Side-chain swaps in a minibinder against a MerR family transcriptional regulator

A protein surface that mixes arginine with tyrosine and methionine poses a double problem. Its charged groups need partners to replace the water they lose on binding, while its rings and hydrocarbon stretches need close-fitting nonpolar cover. The site considered here, on a MerR family transcriptional regulator from Pseudomonadota, is such a surface, and the binder is a helical protein of 69 residues. All structures and binding outcomes below are computed, not measured.

Target sequence: MHIGEFAKRSGISERMLRYYESRGVLTPRRSDAGYRQYSEADLQQATLVRQLNEAGLKLDSVALLLPCLVDDAPHFDPCDRVRATLANELSALDQKLDALQQSRARLARLVDQVKNAV

Starting binder sequence: GQEETRELIRLIVSIFASGDDDEIFQVFDEWANEPELLLSYVALGRDELSPENQARVDEVAAEFRMLNQ

In silico complex, binder last:
Amino acid sequence: MHIGEFAKRSGISERMLRYYESRGVLTPRRSDAGYRQYSEADLQQATLVRQLNEAGLKLDSVALLLPCLVDDAPHFDPCDRVRATLANELSALDQKLDALQQSRARLARLVDQVKNAV
Amino acid sequence: GQEETRELIRLIVSIFASGDDDEIFQVFDEWANEPELLLSYVALGRDELSPENQARVDEVAAEFRMLNQ
């Protein structure tokens, strides 16, 4: 199917599909005229890429996970690459949570100071 | 300074409005580590655009936000 129909079916914009291709996470065939042609297998891969990205994984991390997803094996094989990629993404989220908690703690201390001063 | 930042903001929103994927993808790659700053620049720069170009810029900004959510 062409990119327009594929975007409608996948829920992924045409620009995002081209960006996915530029990042190597989705590689459709080309027609004789040079147009992108997407398969049902491409739909499954694009959906997986989007789901992982929405879960907080950067596309570079998604690209590292894709070779661990083979047709003849479980879709999430617990290889060292998968574990390392997920651990790195979790660590990045923990850093964001720590920064937010520090900001909240600073504000809470200021609120207490205002209550106790007057 | 401030004039350099205004020029950068104008350049970014002009790229997003252009639909030039090569330049848009460069911005996506360059700003992946500072997504909130880029989105704030787009919000500042879009107000001077026509409604049609605002819609184009908003579409690209939403895609960038999804990538870096």
């Amino acid at each position: 199917m062409h990119i327009g129909e594929f975007a409608k079916r996948s829920g992924i914009s045409e620009r995002m599909l081209r960006y996915y291709e530029s990042r190597g996470v989705l590689t459709p065939r080309r027609s004789d005229a040079g147009y992108r042609q997407y398969s049902e297998a491409d739909l499954q891969q694009a959906t997986l890429v989007r789901q992982l990205n929405e879960a907080g994984l950067k596309l570079d991390s998604v690209a590292l996970l894709l070779p661990c997803l083979v047709d003849d094996a479980p879709h999430f094989d617990p290889c060292d690459r998968v574990r390392a990629t997920l651990a790195n993404e979790l660590s990045a989220l923990d850093q964001k949570l720590d920064a937010l908690q520090q900001s909240r703690a600073r504000l809470a201390r200021l609120v207490d100071q205002v209550k106790n001063a007057v | 300074g401030q004039e350099e930042t205004r020029e950068l903001i104008r350049l970014i929103v002009s790229i997003f409005a252009s639909g030039d994927d090569d330049e848009i993808f460069q911005v996506f790659d360059e700003w992946a580590n500072e997504p909130e700053l880029l989105l704030s620049y787009v919000a500042l720069g879009r107000d001077e655009l026509s409604p049609e170009n605002q819609a184009r810029v908003d579409e690209v900004a939403a895609e960038f936000r999804m990538l870096n959510q």

The starting binder meets the target with its second and fourth helices. The second presents Asp21, Ile24, Phe25, Phe28 and Asp29 to the target's stretch from Arg15 to Arg23. The fourth presents Glu63 and Leu67 around the target's Met16. Each variant is built on the reference, the highest-ranked design up to that point, and compared with it. Swapped residues always belong to the binder.

Were the binder to take on Phe25 to Met and Leu67 to Tyr, the predicted result would be a large loss of binding. In the reference, Phe25 lies against the target's Arg15, Arg18, Tyr19 and Ser22. Leu67 touches the target's Met16, Tyr19 and Leu59 and makes a backbone hydrogen bond with Asn53. The variant cannot be placed reliably on the target. Either the lost ring at 25 or the added bulk at 67 could be responsible.

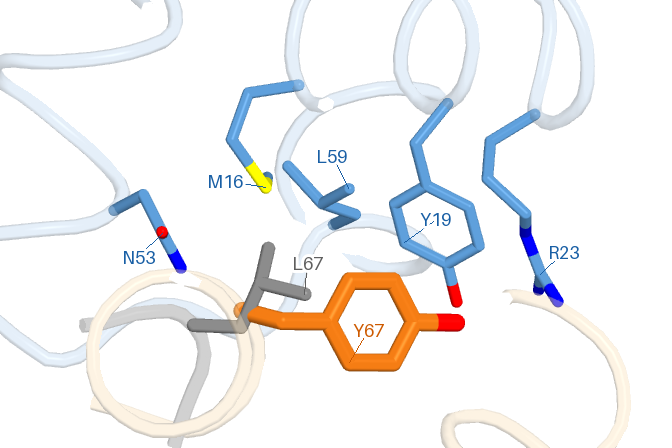
Leu67 to Tyr, laid onto the earlier design's pose near target Met16, Tyr19 and Leu59, with the old side chain gray, the new one orange and target residues blue. These views use one predicted model apiece and draw its polar contacts as dashes; the text counts only contacts that most of the models share.

Binding is next examined for the variant with Phe28 to Leu and Val60 to Phe, and the prediction is a loss relative to the reference. Phe28 rests on the target's Tyr19, while Val60 only grazes Arg15. One swap removes an aromatic ring and the other introduces one, but the resulting pose is too uncertain to show which matters.

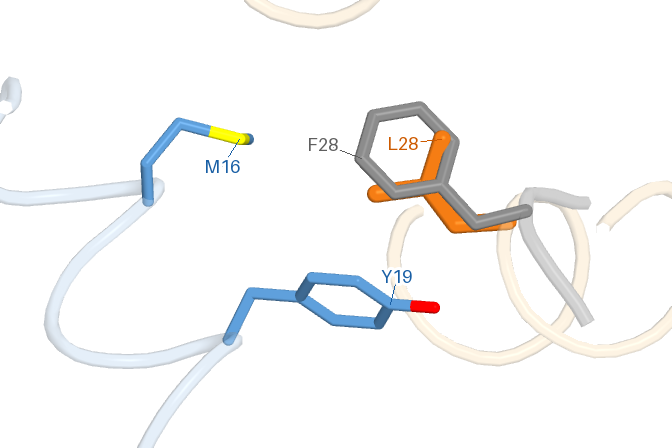
Phe28 to Leu, beside target Met16 and Tyr19.

The Phe25 to Asn swap seems to hurt predicted binding. The model no longer settles on a bound arrangement. Because this swap stands alone, it suggests that a small polar amide cannot replace the broad face that phenylalanine offers to the target's Tyr19 and the neighbouring arginines.

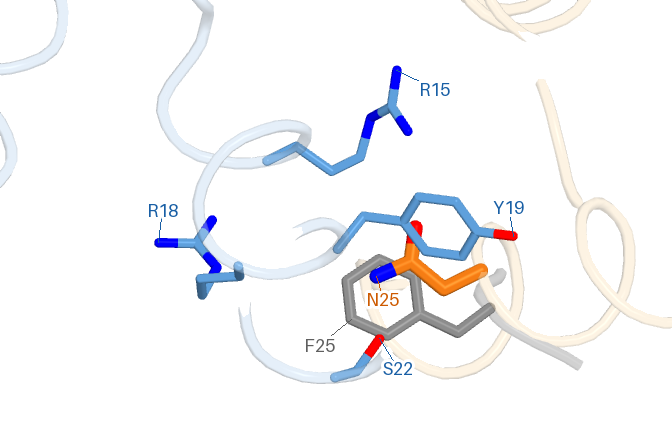
Phe25 to Asn, among target Arg15, Arg18, Tyr19 and Ser22.

With Asp21 to Met, the expected result would be a large loss of binding. Asp21 forms salt bridges with the target's Arg15 and Arg18, which neutral methionine cannot do, and the variant has no dependable pose. The likely lesson is that these closely spaced positive charges need a counter-charge.

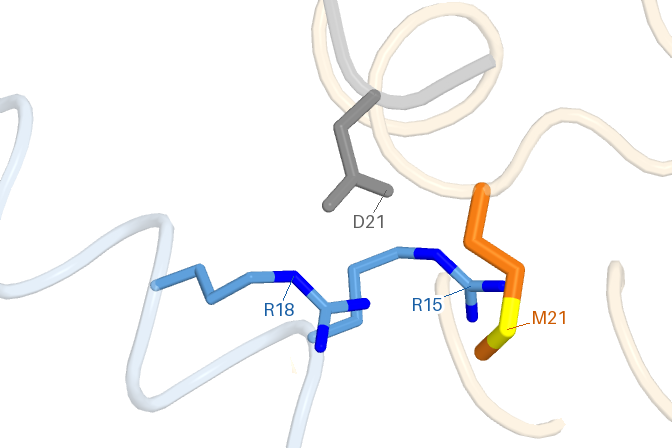
Asp21 to Met, laid onto the earlier design's pose near target Arg15 and Arg18.

For the Gly19 to Gln variant, the computed result is rough parity with the reference. Gly19, in a binder loop, has no lasting contact with the target, whereas glutamine reaches Arg15 with a hydrogen bond. Such a bond may do little more than replace one with water. The swap is not kept.

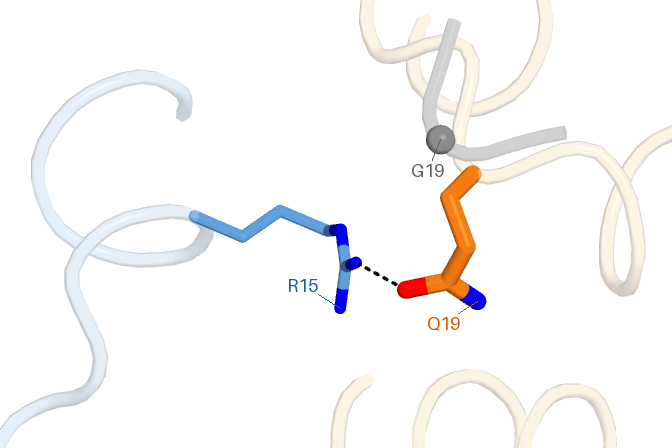
Gly19 to Gln, beside target Arg15.

Together, Asp21 to Gln and Leu67 to Ser seem to hurt predicted binding badly. Glutamine lacks the charge that pairs with the target's Arg15 and Arg18, and serine is too short and polar to cover Met16, Tyr19 and Leu59. No trustworthy pose emerges. The outcome agrees with the earlier swap at 21, although the two effects cannot be separated.

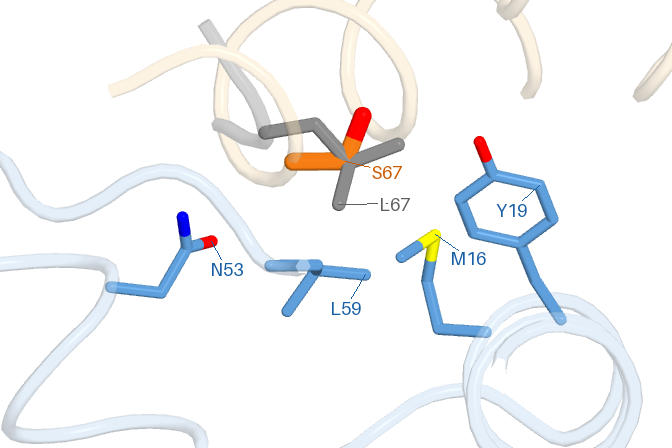
Leu67 to Ser, laid onto the earlier design's pose near target Met16, Tyr19, Asn53 and Leu59.

Were the binder to take on Phe16 to Leu and Phe28 to Trp, the predicted result would be an improvement in binding. Position 16, in the first helix, makes no persistent target contact with either side chain. At 28, the larger indole keeps the contact with the target's Tyr19 and extends to Arg15. Elsewhere, the binder's Met66 comes to rest on target Met16, and Leu67 leaves target Leu59. Tryptophan suits an arginine neighbour and is the more obvious explanation, but an internal effect of Leu16 is not excluded. Both swaps enter the reference.

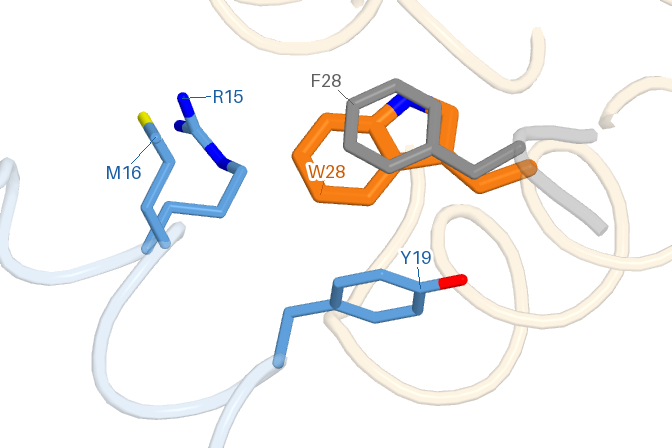
Phe28 to Trp, beside target Arg15, Met16 and Tyr19.

Binding is examined for the Met66 to Arg variant, and the prediction is about level with the reference. Methionine lies against the target's Met16, while arginine gives up that contact and just brushes Asn53. The methionine contact therefore appears to contribute little. Met66 stays.

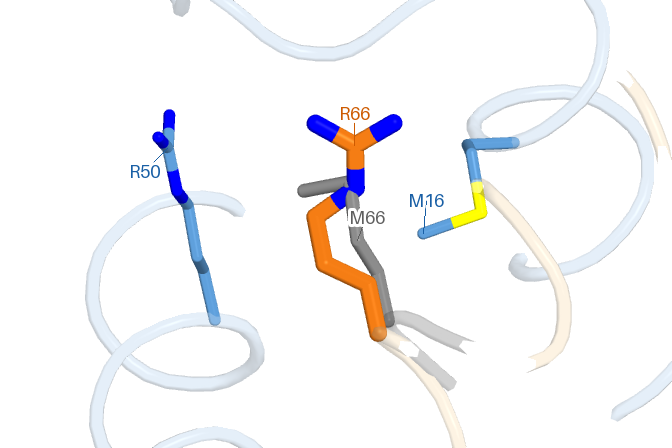
Met66 to Arg, with target Met16 and Arg50.

The Val60 to Ile swap seems to help predicted binding. Val60 by now sits against the target's Arg15, and isoleucine keeps the same partner. Its extra carbon may fit more snugly along the arginine's hydrocarbon stem, though the contacts alone do not show this. Ile60 is carried forward.

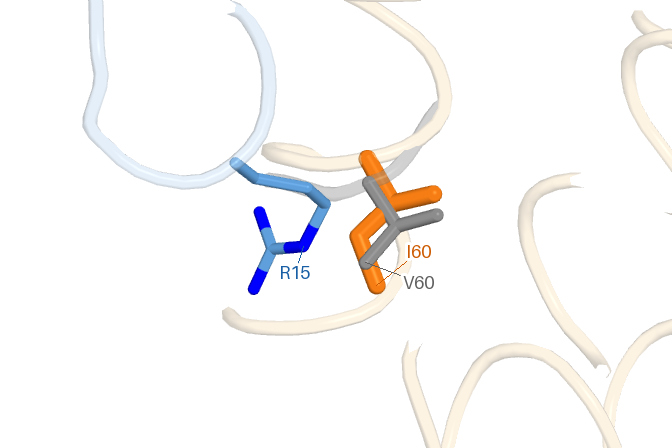
Val60 to Ile, beside target Arg15.

Given Met66 to Leu and Asn68 to Phe, the binder would be expected to lose binding by a wide margin. In the current reference, Met66 only skims the target's Asn53, and Asn68 has no regular partner on the target. The variant's placement is unreliable, and such marginal contacts do not explain so large an effect.

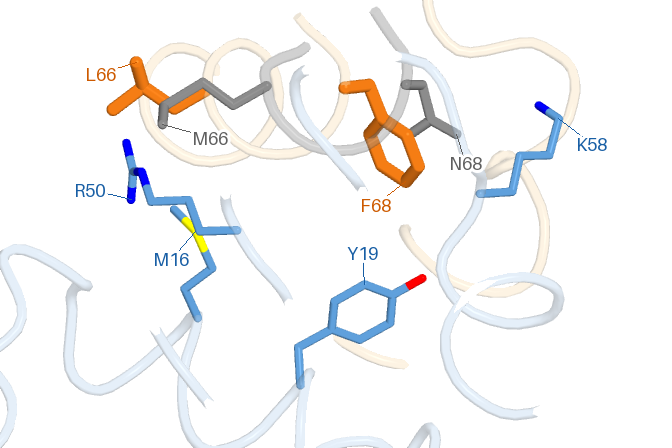
Met66 to Leu and Asn68 to Phe, with target Met16, Tyr19, Arg50 and Lys58.

The variant with Asp21 to Glu and Phe25 to Leu gives a computed loss relative to the reference. Asp21 now lies against the target's Arg18 and pairs with its charge, whereas the longer glutamate pairs with Arg15 instead. Leucine retains the target's Arg18 and Tyr19 but loses Arg15 and Ser22. The binder's Trp28 gains target Met16, while Glu63 no longer lies along Arg15. Preserving charge and nonpolar character is apparently not enough, and length or shape may matter at either position.

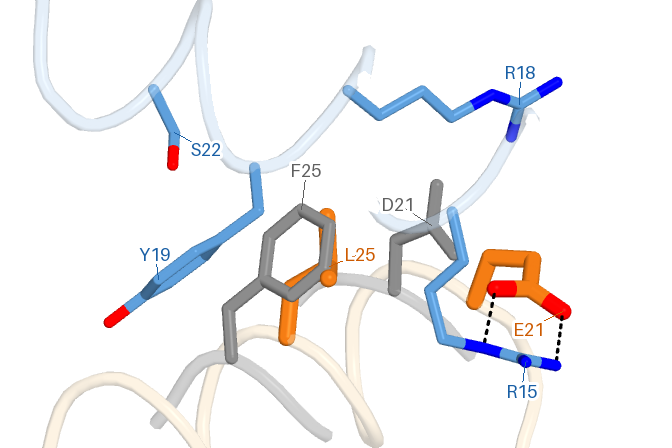
Phe25 to Leu and Asp21 to Glu, among target Arg15, Arg18, Tyr19 and Ser22.

The pairing of Phe25 to Leu with Glu63 to Phe seems to hurt predicted binding severely. Glu63 hydrogen-bonds to the target's Ser13, lies against Arg15 and Met16, and forms a salt bridge with Arg15. Phenylalanine can supply neither polar interaction, and the pose becomes uncertain. Since the previous Leu25 variant stays in place, the loss of Glu63 probably adds to the damage.

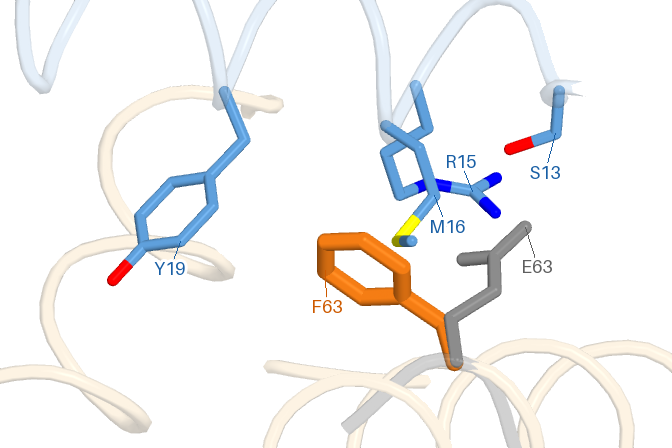
Glu63 to Phe, laid onto the earlier design's pose near target Ser13, Arg15 and Met16.

Were the binder to take on Leu11 to Glu and Met66 to Leu, the modelled result would be an improvement in binding. Position 11 stays clear of the target before and after. Leu66 settles on the target's Met16, where its predecessor only skims Asn53. The gain could come from this nonpolar fit, from extra negative charge on a binder facing a basic site, or from both. The result also points to Phe68 as the likelier problem in the earlier Leu66 variant. Both swaps join the reference.

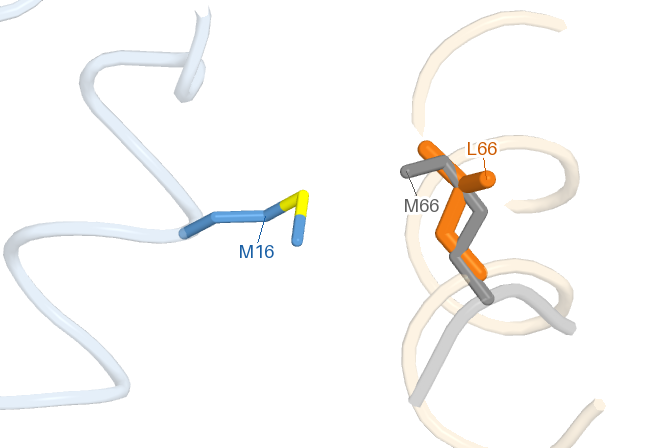
Met66 to Leu, beside target Met16.

Binding is examined for the variant with Glu59 to Tyr and Leu66 to Phe, and the prediction is a large loss. The binder's Glu59 forms a salt bridge with target Arg15, whereas tyrosine makes only glancing contact with Ser13 and Arg15. Phe66 keeps the target's Met16 and adds Arg50. Meanwhile Asp21 shifts toward Arg15, and Phe25 loses Ser22. The missing charge is a plausible cause, but the larger ring at 66 may also disturb the fit.

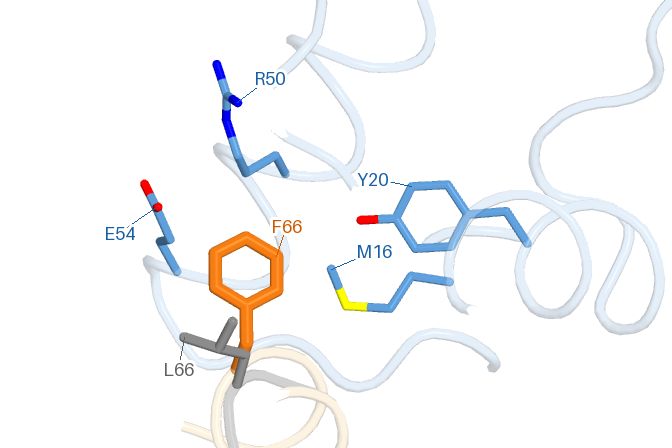
Leu66 to Phe, with target Met16, Tyr20, Arg50 and Glu54.

The Phe25 to Tyr swap seems to hurt predicted binding greatly. The ring still touches the target's Arg15, Arg18 and Tyr19, and it gains hydrogen bonds to the backbone of Arg15 and Tyr19, but it loses Ser22. Asp21 moves toward Arg15, and Trp28 picks up target Met16. The binder also loses the salt bridge from Glu59 to Arg15 and a hydrogen bond from Asn33 to target Lys58. Making room for the hydroxyl appears to shift the interface at a cost that the new bonds do not repay.

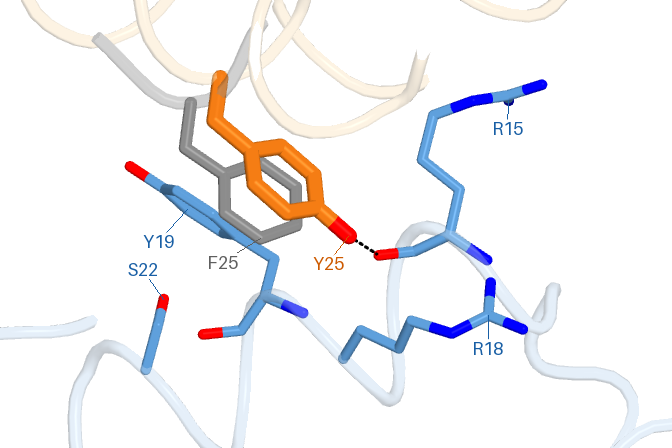
Phe25 to Tyr, among target Arg15, Arg18, Tyr19 and Ser22.

With Asp29 to Gln, the predicted result would be weaker binding. Asp29 hydrogen-bonds to the target's Tyr19 and forms a salt bridge with Arg23. Glutamine touches both residues, but it loses the bond to Tyr19 and offers Arg23 only a neutral hydrogen bond. A short carboxylate seems better able to serve both partners.

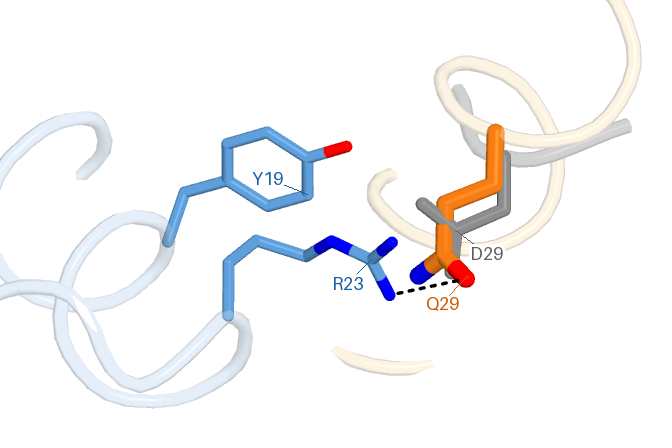
Asp29 to Gln, beside target Tyr19 and Arg23.

For the variant with Phe25 to Glu and Ile60 to Ala, the computed result is a large loss relative to the reference. Both original side chains cover the target's Arg15, and without them the model finds no convincing placement. Glutamate might seem a natural partner for the arginines, but in this combination its charge apparently cannot make up for the nonpolar surface removed.

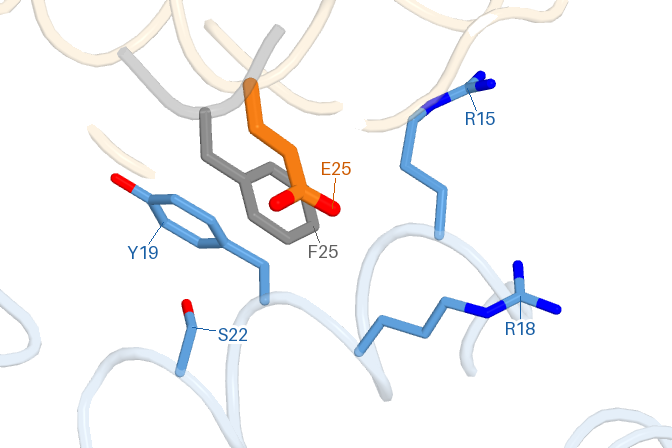
Phe25 to Glu, among target Arg15, Arg18, Tyr19 and Ser22.

The Gln69 to Tyr swap seems to hurt predicted binding. Both versions of this last binder residue make only fleeting contact with the target's Glu54, so the contacts do not account for the decline.

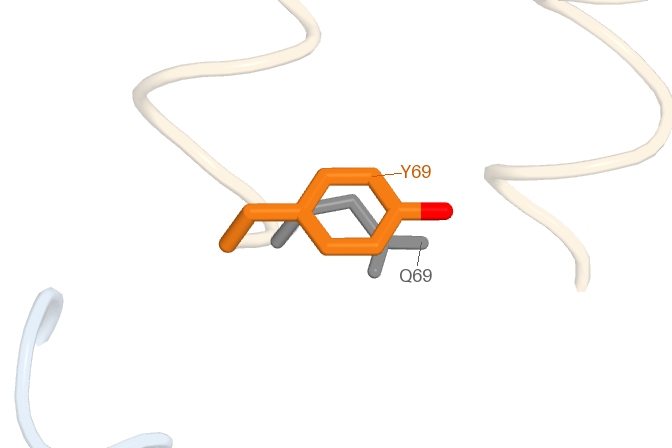
Gln69 to Tyr, with no target residue close enough to be drawn.

Were the binder to take on Trp28 to Met and Asp29 to Arg, the predicted result would be a large loss of binding. Met28 touches the target's Met16 and Tyr19 but leaves Arg15. Arg29 lies against the target's Tyr19 and Arg23 without the aspartate's hydrogen bond or salt bridge, setting like charges side by side. Leu67 regains target Leu59, while Leu66 loses Met16. The charge reversal fits the earlier result at 29, though the missing indole may share the cost.

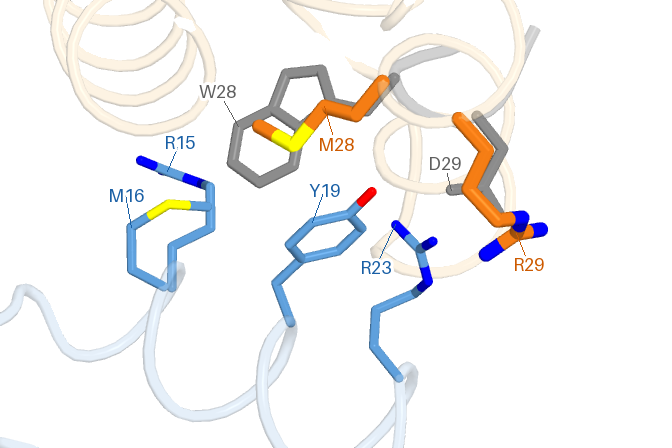
Asp29 to Arg and Trp28 to Met, with target Arg15, Met16, Tyr19 and Arg23.

The best design overall carries Leu11 to Glu, Phe16 to Leu, Phe28 to Trp, Val60 to Ile and Met66 to Leu. Its predicted binding ranks far above that of the starting binder, and its interface is modelled with confidence.

Final binder sequence: GQEETRELIREIVSILASGDDDEIFQVWDEWANEPELLLSYVALGRDELSPENQARVDEIAAEFRLLNQ

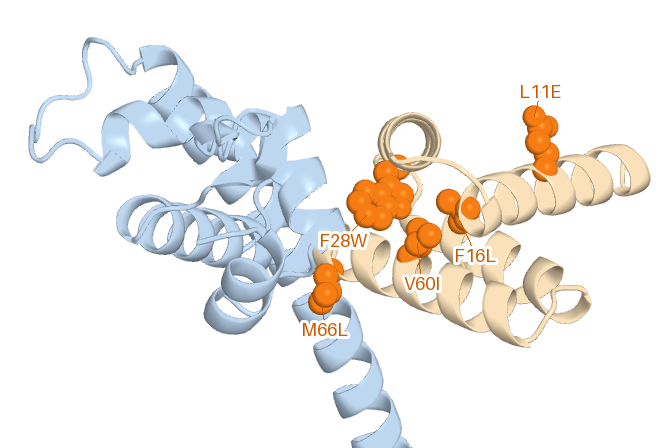
The whole final complex, with the target pale blue, the binder pale orange and side chains that differ from the start as orange spheres.

Against this target, the predictions favor a fitted nonpolar patch bordered by acidic side chains. On the binder's second helix, they favor phenylalanine at 25, across the target's Arg15, Arg18, Tyr19 and Ser22, and tryptophan at 28, against Arg15 and Tyr19. On the fourth helix, they favor isoleucine at 60 beside target Arg15, and leucines at 66 and 67 over target Met16. Around this patch, the binder's Asp21 pairs with target Arg18, Asp29 with Arg23, and Glu59 and Glu63 with Arg15. Swaps made singly support Asp21, Phe25, Asp29 and Ile60, while the other preferences rest on paired swaps.

The predictions argue against neutralizing or reversing those acids, and against replacing Phe25, even with tyrosine. Every variant that adds an aromatic ring to the fourth helix or the binder's tip also ranks lower, although most carry a second swap. An added hydrogen bond is not in itself a predicted gain, and the favored interface changes are modest adjustments of nonpolar shape that leave the charges in place.